# Shaping a helical minibinder against a DUF772 transposase domain

The target is a transposase domain (DUF772) from Eubacteriales. The binding site lies mostly on its helices and includes both hydrophobic and charged side chains. All structures and changes in binding described here are computed, not measured.

Target sequence: MCSLTARERRMLEKSWAKPFAEKIFPLINEENFSVLYSDKASRPNTPVNVIVGGMVLEELMGLTDEEFMDSLLFDIRFQYALHTTSFKEQPVSDRTFSRFRRRCLTYETETGIDLIHDTVKELSGEMAALNFKKLFRYLNSVG

Starting binder, 80 residues: MRERFEREAVEQHRRKKGDIPEEEVRRSAREFLDEEEVQRFLERLERSGGEGNEALVRFFERVLPALFLIELRSRARRRR

Folding the sequences together gives this model.
């Protein structure tokens, strides 16, 4: 866990990372993807919810997998957004995302189940249930 | 509302230098927008606009196209 000054914490909590960390990332259900990993030895070092959340951030920020990895290493906003507090362990290569995408594709070819689609639909529905008035009050009070 | 979603989706696709034709992005975006969950979310965002919450509303307006593009790119990879 990184120790932050009060100023740094205030700026972080005014950034895009705050609503992502609190209202988007917790909605990602990594158990949707447990079927991809029948053997514990085959699981990625990076938790699956971090991988999926990273894919969302890649789209939002216009990043390649490699650029995302750099951001996750050096930008506390990315670390905060994805609930990653132990960054010294360096959990990923740029191949982590390509391997994950390939597993999802293979699974769909074998079963007809599109895990990415199901997760996107679930997230869309869960976001629609958010209480924006309560969220807005909270975010403004922390600044 | 629907025009803003399509515009944002195309802009996010361009930033990622995606190779999906923009006409396909727009068509797929319209199909995505026909889903009930998506419609409910967009309606809530429109009703939530007001003093002091515009930045949060804008943030969520960007998240939904990002989710759409994750799925769209996944489908495009199947065709490769």

Each mutant is compared with the parent sequence, the best design up to that point. Swaps are always in the binder.

## Helix 4 and its neighbours

What happens with valine in place of Gln12, asparagine in place of Lys16, histidine in place of Phe41 and methionine in place of Leu67? The mutant is expected to reduce affinity greatly, and has no reliable pose. In the parent, Lys16 forms a salt bridge with target Glu58, Phe41 and Leu67 lie against target Met127, and Gln12 only grazes the surface. Losing charge and hydrophobic contact together may be too much, but no single swap can be blamed.

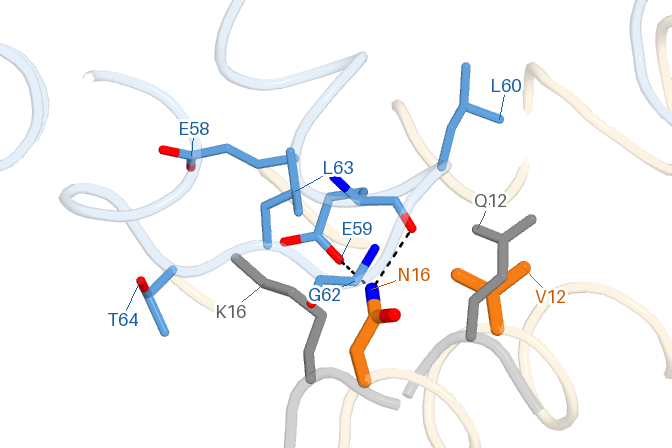
Asparagine in place of Lys16 and valine in place of Gln12 near target Glu58, Glu59 and Leu60, with old side chains gray, new ones orange and target residues blue. Here and below, any dashes link polar atoms that lie close in one sampled model; a bond that most other predictions lack is treated as absent in the text.

How does isoleucine in place of Val63 fare? It is expected to enhance affinity, and this mutant becomes the parent sequence. Both side chains sit on helix 4 against target Ile24, Leu60 and Met127, so the extra carbon probably fills that hydrophobic space better. Elsewhere, binder Leu45 and Phe60 now reach target Phe136.

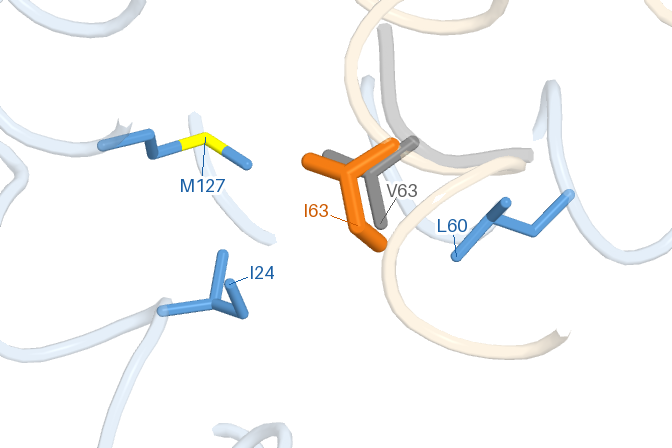
Isoleucine in place of Val63, with target Ile24, Leu60 and Met127.

What about methionine in place of Asn53 with leucine in place of Phe60? The pair is expected to reduce affinity, so the parent stays. Binder Phe60 spans target Pro19, Lys23, Ile24, Phe132, Leu135 and Phe136, whereas leucine keeps only Phe132. In the binder's loop, Met53 gains contact with target Phe132 but gives up a hydrogen bond to target Asn140. Either loss could contribute.

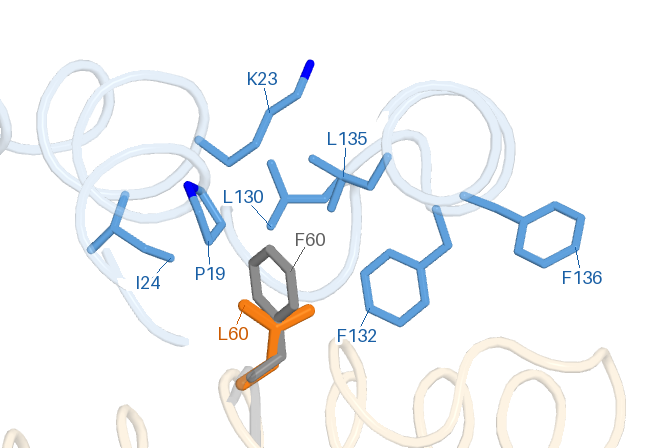
Leucine in place of Phe60, with target residues including Ile24, Phe132, Leu135 and Phe136.

What follows from aspartate in place of Lys16, tyrosine in place of Glu37, valine in place of Leu45 and tyrosine in place of Leu67? A large reduction in affinity is expected, with no dependable binding position. Asp16 would face target Glu58 with a like charge, and Tyr67 would bring a bulky, polar-tipped ring to target Val120 and Leu123. The swaps on helix 3 also disturb contacts with target Gly125 and Phe132, so the cause is unresolved.

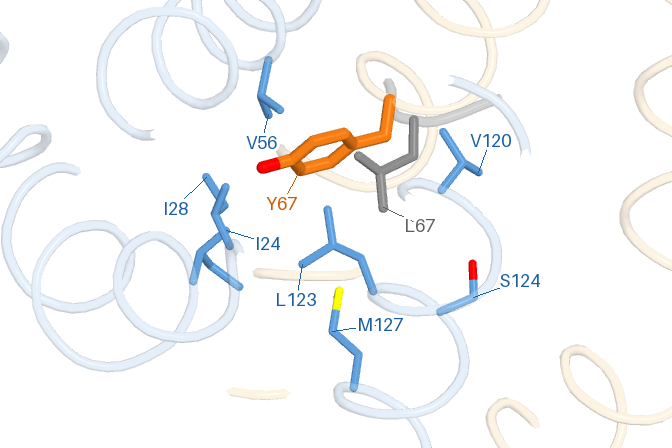
Tyrosine in place of Leu67, laid onto the parent's pose, near target Val120, Leu123 and Met127.

How does the binder respond to leucine in place of Arg44 and phenylalanine in place of Leu67? These swaps are expected to reduce affinity sharply. Leu44 still lies against target Phe132 but cannot make arginine's hydrogen bond to the backbone of target Ala128. Phe67 extends to target Ile24, Val56 and Met127, while binder Leu45 and Ser48 lose target Phe136. The ring may wedge the surfaces apart, though the lost hydrogen bond could matter as much.

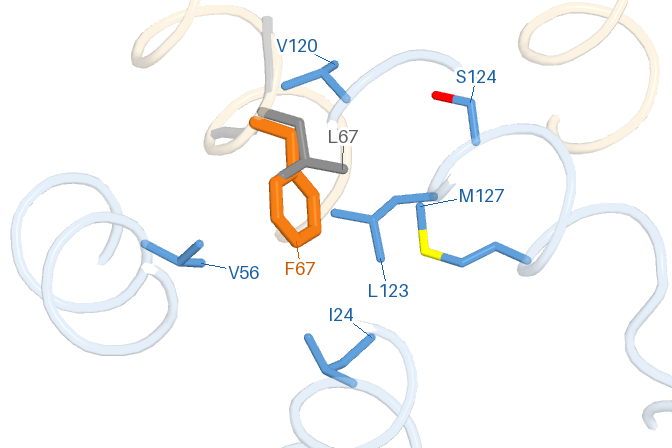
Phenylalanine in place of Leu67, among target Ile24, Val56, Val120, Leu123 and Met127.

## Around target Glu58 and Glu59

What is the effect of leucine in place of Lys16 and valine in place of Ile70? Affinity is expected to be greatly reduced. Leu16, on helix 1, still touches the target but loses the salt bridge to its Glu58 and the hydrogen bond to its Leu63 backbone. The shorter Val70 keeps target Met55 and Val56 but leaves Glu59. An oily side chain seems a poor partner for this acidic patch, although its effect is not isolated.

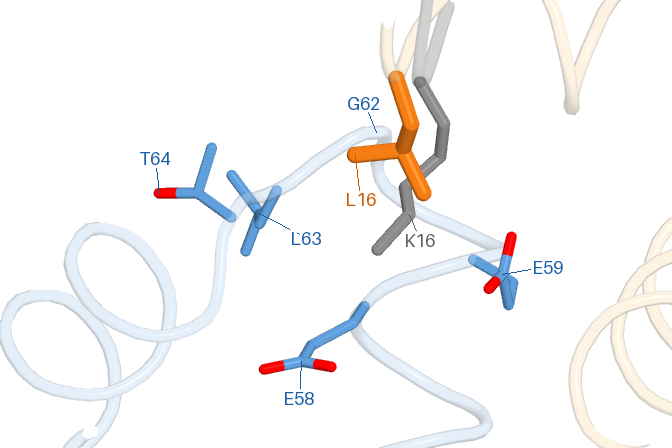
Leucine in place of Lys16, beside target Glu58, Glu59, Gly62 and Leu63.

What does valine in place of Arg73 do? This swap alone is expected to reduce affinity substantially. Arg73 reaches from helix 4 to lie along target Glu59 and pair with its charge, while valine makes no lasting contact. Binder Lys16 picks up a salt bridge to that glutamate, but apparently cannot make up for the arginine.

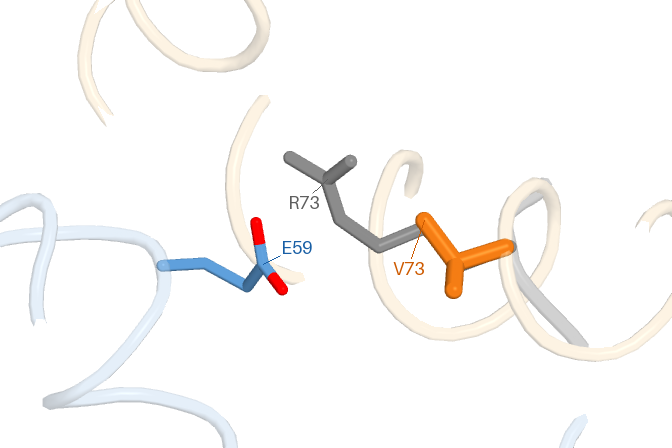
Valine in place of Arg73, opposite target Glu59.

What if the binder carries tyrosine in place of Lys16 and aspartate in place of Leu56? The mutant is expected to reduce affinity severely, and cannot be placed with confidence. Tyrosine has no positive charge to offer target Glu58. Aspartate puts a charge where leucine met target Phe136 and Leu139, and burying it there would probably be costly.

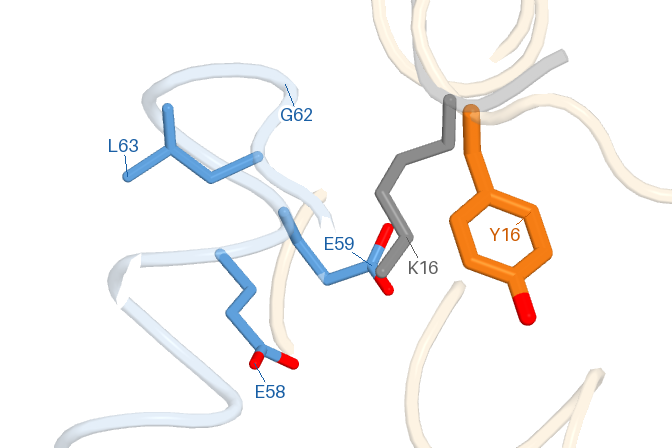
Tyrosine in place of Lys16, near target Glu58, Glu59, Gly62 and Leu63.

## The face from target Ser124 to Phe136

How do methionine in place of Val57 and methionine in place of Phe60 compare with the parent? Together they are expected to reduce affinity. Met57 touches target Phe136, as valine does. Met60 retains target Ile24 and Phe132 but loses Pro19, Lys23, Leu135 and Phe136. In this parent, a slender chain appears to cover the patch less well than a ring.

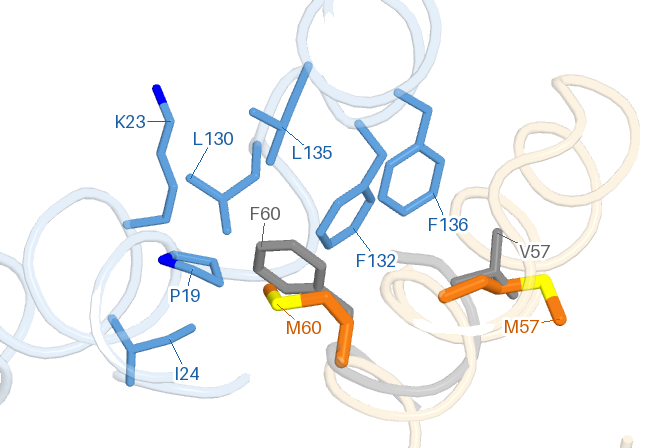
Methionine in place of both Phe60 and Val57, with target residues including Ile24, Phe132 and Phe136.

What comes of leucine in place of Phe41 with glycine in place of Leu64? The expected result is a steep reduction in affinity. The binder shifts, and Leu41 meets target Ser124 and Ala128, having lost Met127 and Phe132. Glycine gives up the contacts that Leu64 makes with target Ser124 and Met127. It also tends to destabilize helices, making it a plausible, though unproven, cause of the shift.

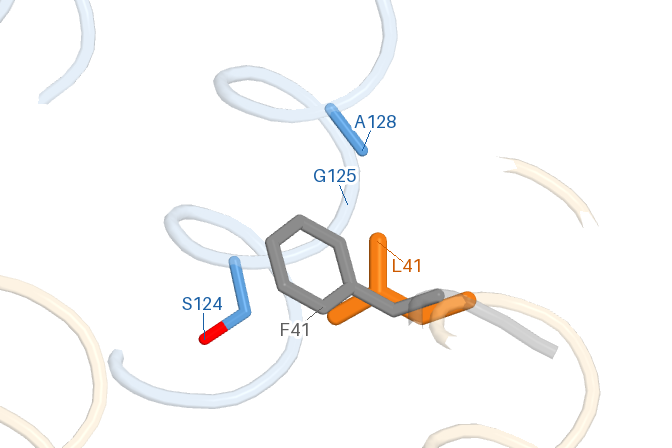
Leucine in place of Phe41, with the old binder laid onto the new pose, near target Ser124, Gly125 and Ala128.

## The rim and the centre

How does isoleucine in place of Arg15 fare alongside tyrosine in place of Leu69? They are expected to reduce affinity by a wide margin. Arg15 donates a hydrogen bond to the backbone of target Leu60, which isoleucine's side chain cannot do. Tyr69 rests on target Glu59 as leucine does, but binder Lys16 trades its salt bridge from target Glu58 to Glu59. Disruption of this polar network may explain the result.

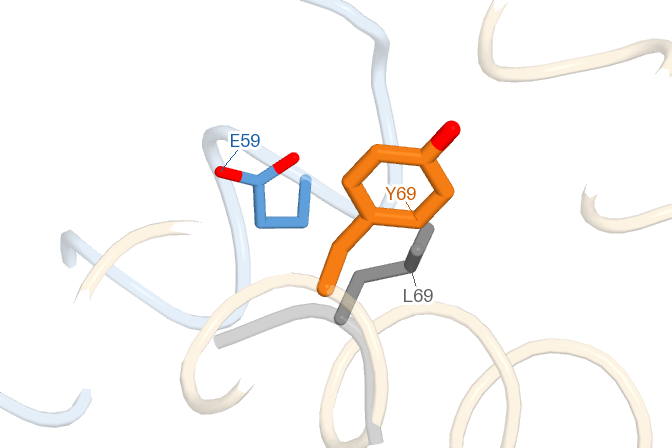
Tyrosine in place of Leu69, beside target Glu59.

What happens with leucine in place of Phe41, alanine in place of Ser48, methionine in place of Asn53 and aspartate in place of Glu71? The combination is expected to enhance affinity, and all four swaps pass into the new parent sequence. With binder Leu64 present, Leu41 keeps phenylalanine's contacts with target Met127, Ala128 and Phe132. Ala48 only brushes target Phe132, and Met53 trades the hydrogen bond to target Asn140 for contact with Lys133. Asp71 keeps a hydrogen bond to target His117 and adds contact with Val120, though it remains near the like-charged Asp114. The credit cannot be divided, but Leu41 and Met53 evidently can work in the right company.

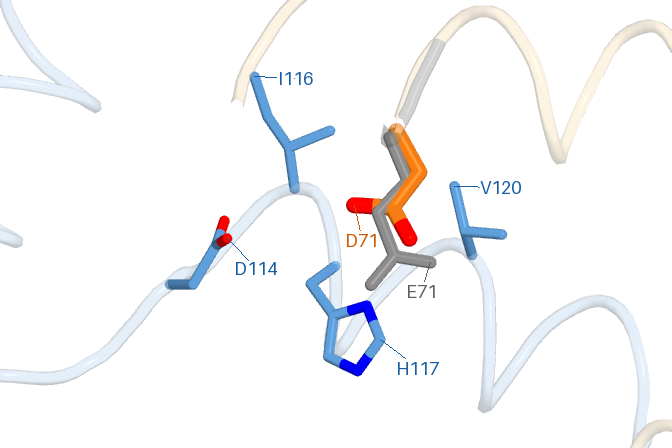
Aspartate in place of Glu71, with target Asp114, Ile116, His117 and Val120.

What does leucine in place of Phe60 do in this parent? It is expected to leave affinity essentially unchanged, and is not kept. Binder Phe60 now touches a narrower patch, target Met127, Phe132 and Leu135, all of which leucine reaches. The value of the ring seems to depend on how the surrounding residues seat it.

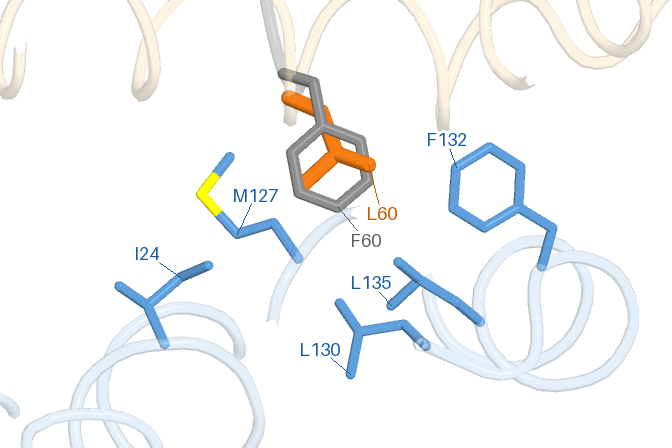
Leucine in place of Phe60, with target residues including Met127, Phe132 and Leu135.

What about phenylalanine in place of Leu41, alanine in place of Leu45, asparagine in place of Leu69 and valine in place of Ile70? This mutant is expected to reduce affinity considerably. The restored Phe41 touches only target Phe132, and Ala45 no longer reaches that ring. Asn69 stays on target Glu59, while Val70 keeps target Met55 and Val56 and adds Glu59 and Val120. Thinner packing along helix 3 is one possible cause, but the swaps cannot be separated.

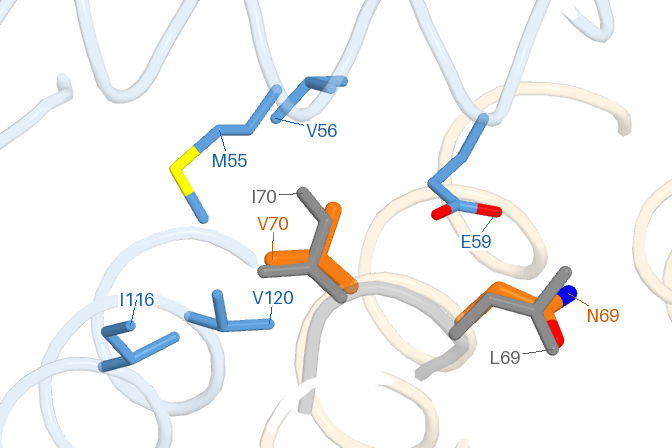
Valine in place of Ile70 and asparagine in place of Leu69, near target Met55, Val56, Glu59 and Val120.

How does histidine in place of Ala66 behave? On its own it is expected to reduce affinity drastically, and no convincing pose emerges. Alanine's methyl group sits directly against target Leu60. Helix 4 probably passes too close to the target here to admit a ring.

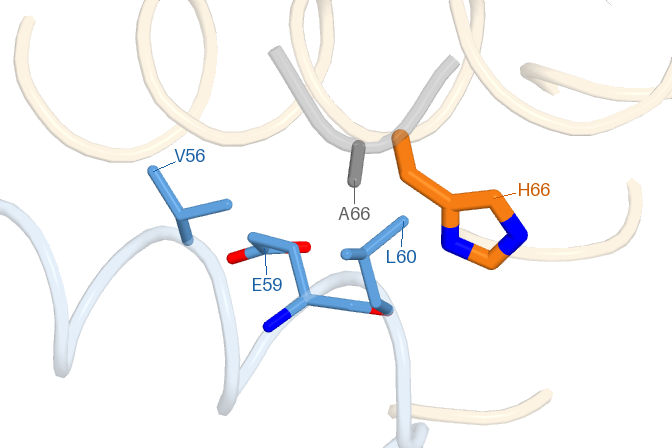
Histidine in place of Ala66, near target Val56, Glu59 and Leu60.

## The flanks of the interface

What changes with leucine in place of Arg40? Affinity is expected to stay about the same, and the parent is retained. Arginine, on helix 3, merely skims target Gly125 and Ala128. Leucine settles on target Ala128, while binder Arg62 loses its hydrogen bond to the backbone of target Leu60. Added hydrophobic contact at this edge seems to bring no net gain.

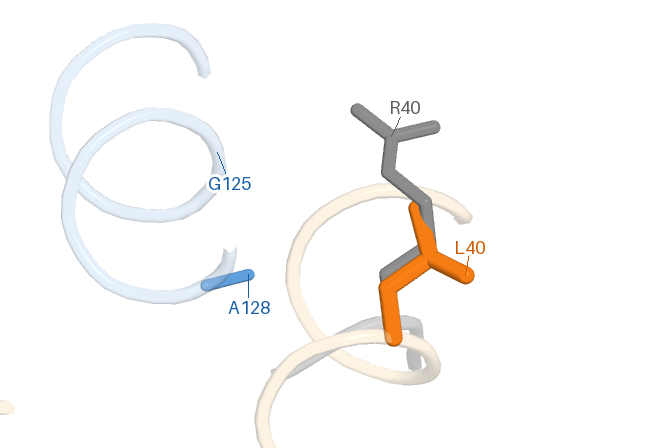
Leucine in place of Arg40, beside target Gly125 and Ala128.

What is the effect of arginine in place of Lys16 and glutamine in place of Ser74? The pair is expected to enhance affinity, and the mutant becomes the parent sequence. Arg16 keeps lysine's salt bridges to target Glu58 and Glu59, extends to Asp65 and hydrogen-bonds to the Leu63 backbone, although target Arg101 remains close. Gln74 keeps serine's contact with target Ile116, reaches Leu105 and hydrogen-bonds to the Arg101 backbone. Both longer side chains find new polar partners, so either or both may be responsible.

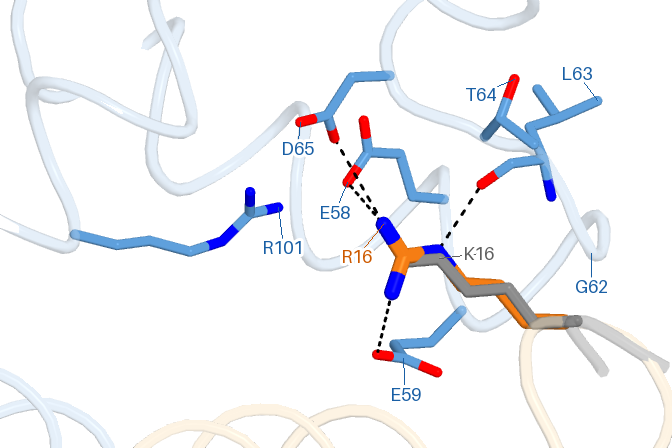
Arginine in place of Lys16, with target residues including Glu58, Glu59, Leu63, Asp65 and Arg101.

What follows from tyrosine in place of both Arg62 and Arg78? These swaps are expected to reduce affinity heavily, so the parent stands. Arg62 hydrogen-bonds to the backbone of target Leu60, and Arg78 forms salt bridges with target Glu108 and Asp114. The tyrosines instead touch target Phe136 and Leu105, respectively, and the binder shifts position. The arginines may help hold helix 4 in register.

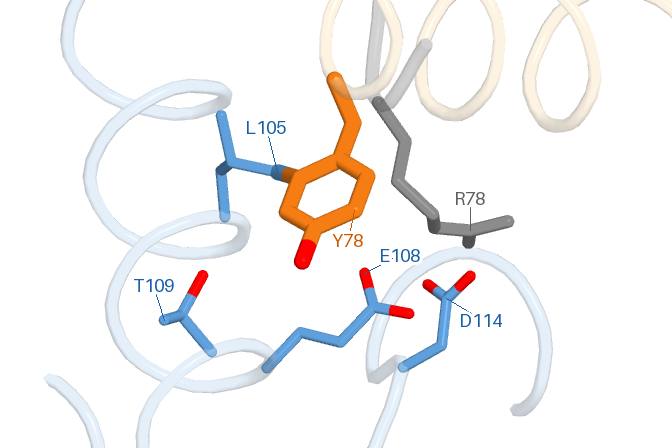
Tyrosine in place of Arg78, near target Leu105, Glu108 and Asp114.

## What the target wants from a binder

The best design carries Arg16, Leu41, Ala48, Met53, Ile63, Asp71 and Gln74. It has a confidently modelled interface and is expected to have much higher affinity than the starting binder.

Final sequence: MRERFEREAVEQHRRRKGDIPEEEVRRSAREFLDEEEVQRLLERLERAGGEGMEALVRFFERILPALFLIDLRQRARRRR

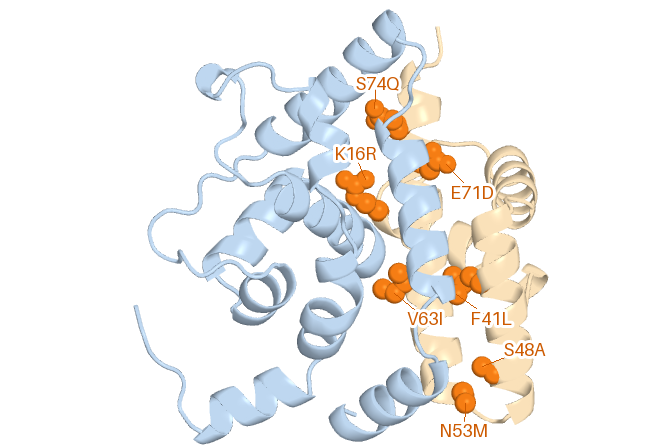
The final complex, with the target pale blue, the binder pale orange and side chains that differ from the start as orange spheres.

The predictions favor a closely fitted hydrophobic centre. Binder Ile63 suits target Ile24, Leu60 and Met127, with a small alanine at 66 and Leu64, Leu67 and Ile70 retained nearby. Binder Leu41, Leu45, Met53, Leu56 and Phe60 cover the face around target Phe132 and Phe136, and leucine serves about equally at 60 when the neighbours allow.

Around that centre, the predictions favor long polar side chains. Binder Arg16 and Arg73 meet the acidic patch at target Glu58 and Glu59, and Arg78 meets target Glu108 and Asp114. Binder Arg44, Arg62 and Gln74 hydrogen-bond to the target's backbone.

The clearest things to avoid, each tested alone, are a bulky histidine at binder position 66 and a short, uncharged valine at 73. Evidence from combined swaps also argues, less firmly, against removing the positive charge at 16, stripping the other rim arginines at 15, 44, 62 and 78, or placing aspartate at 56, glycine at 64, an aromatic ring at 67 or valine at 70.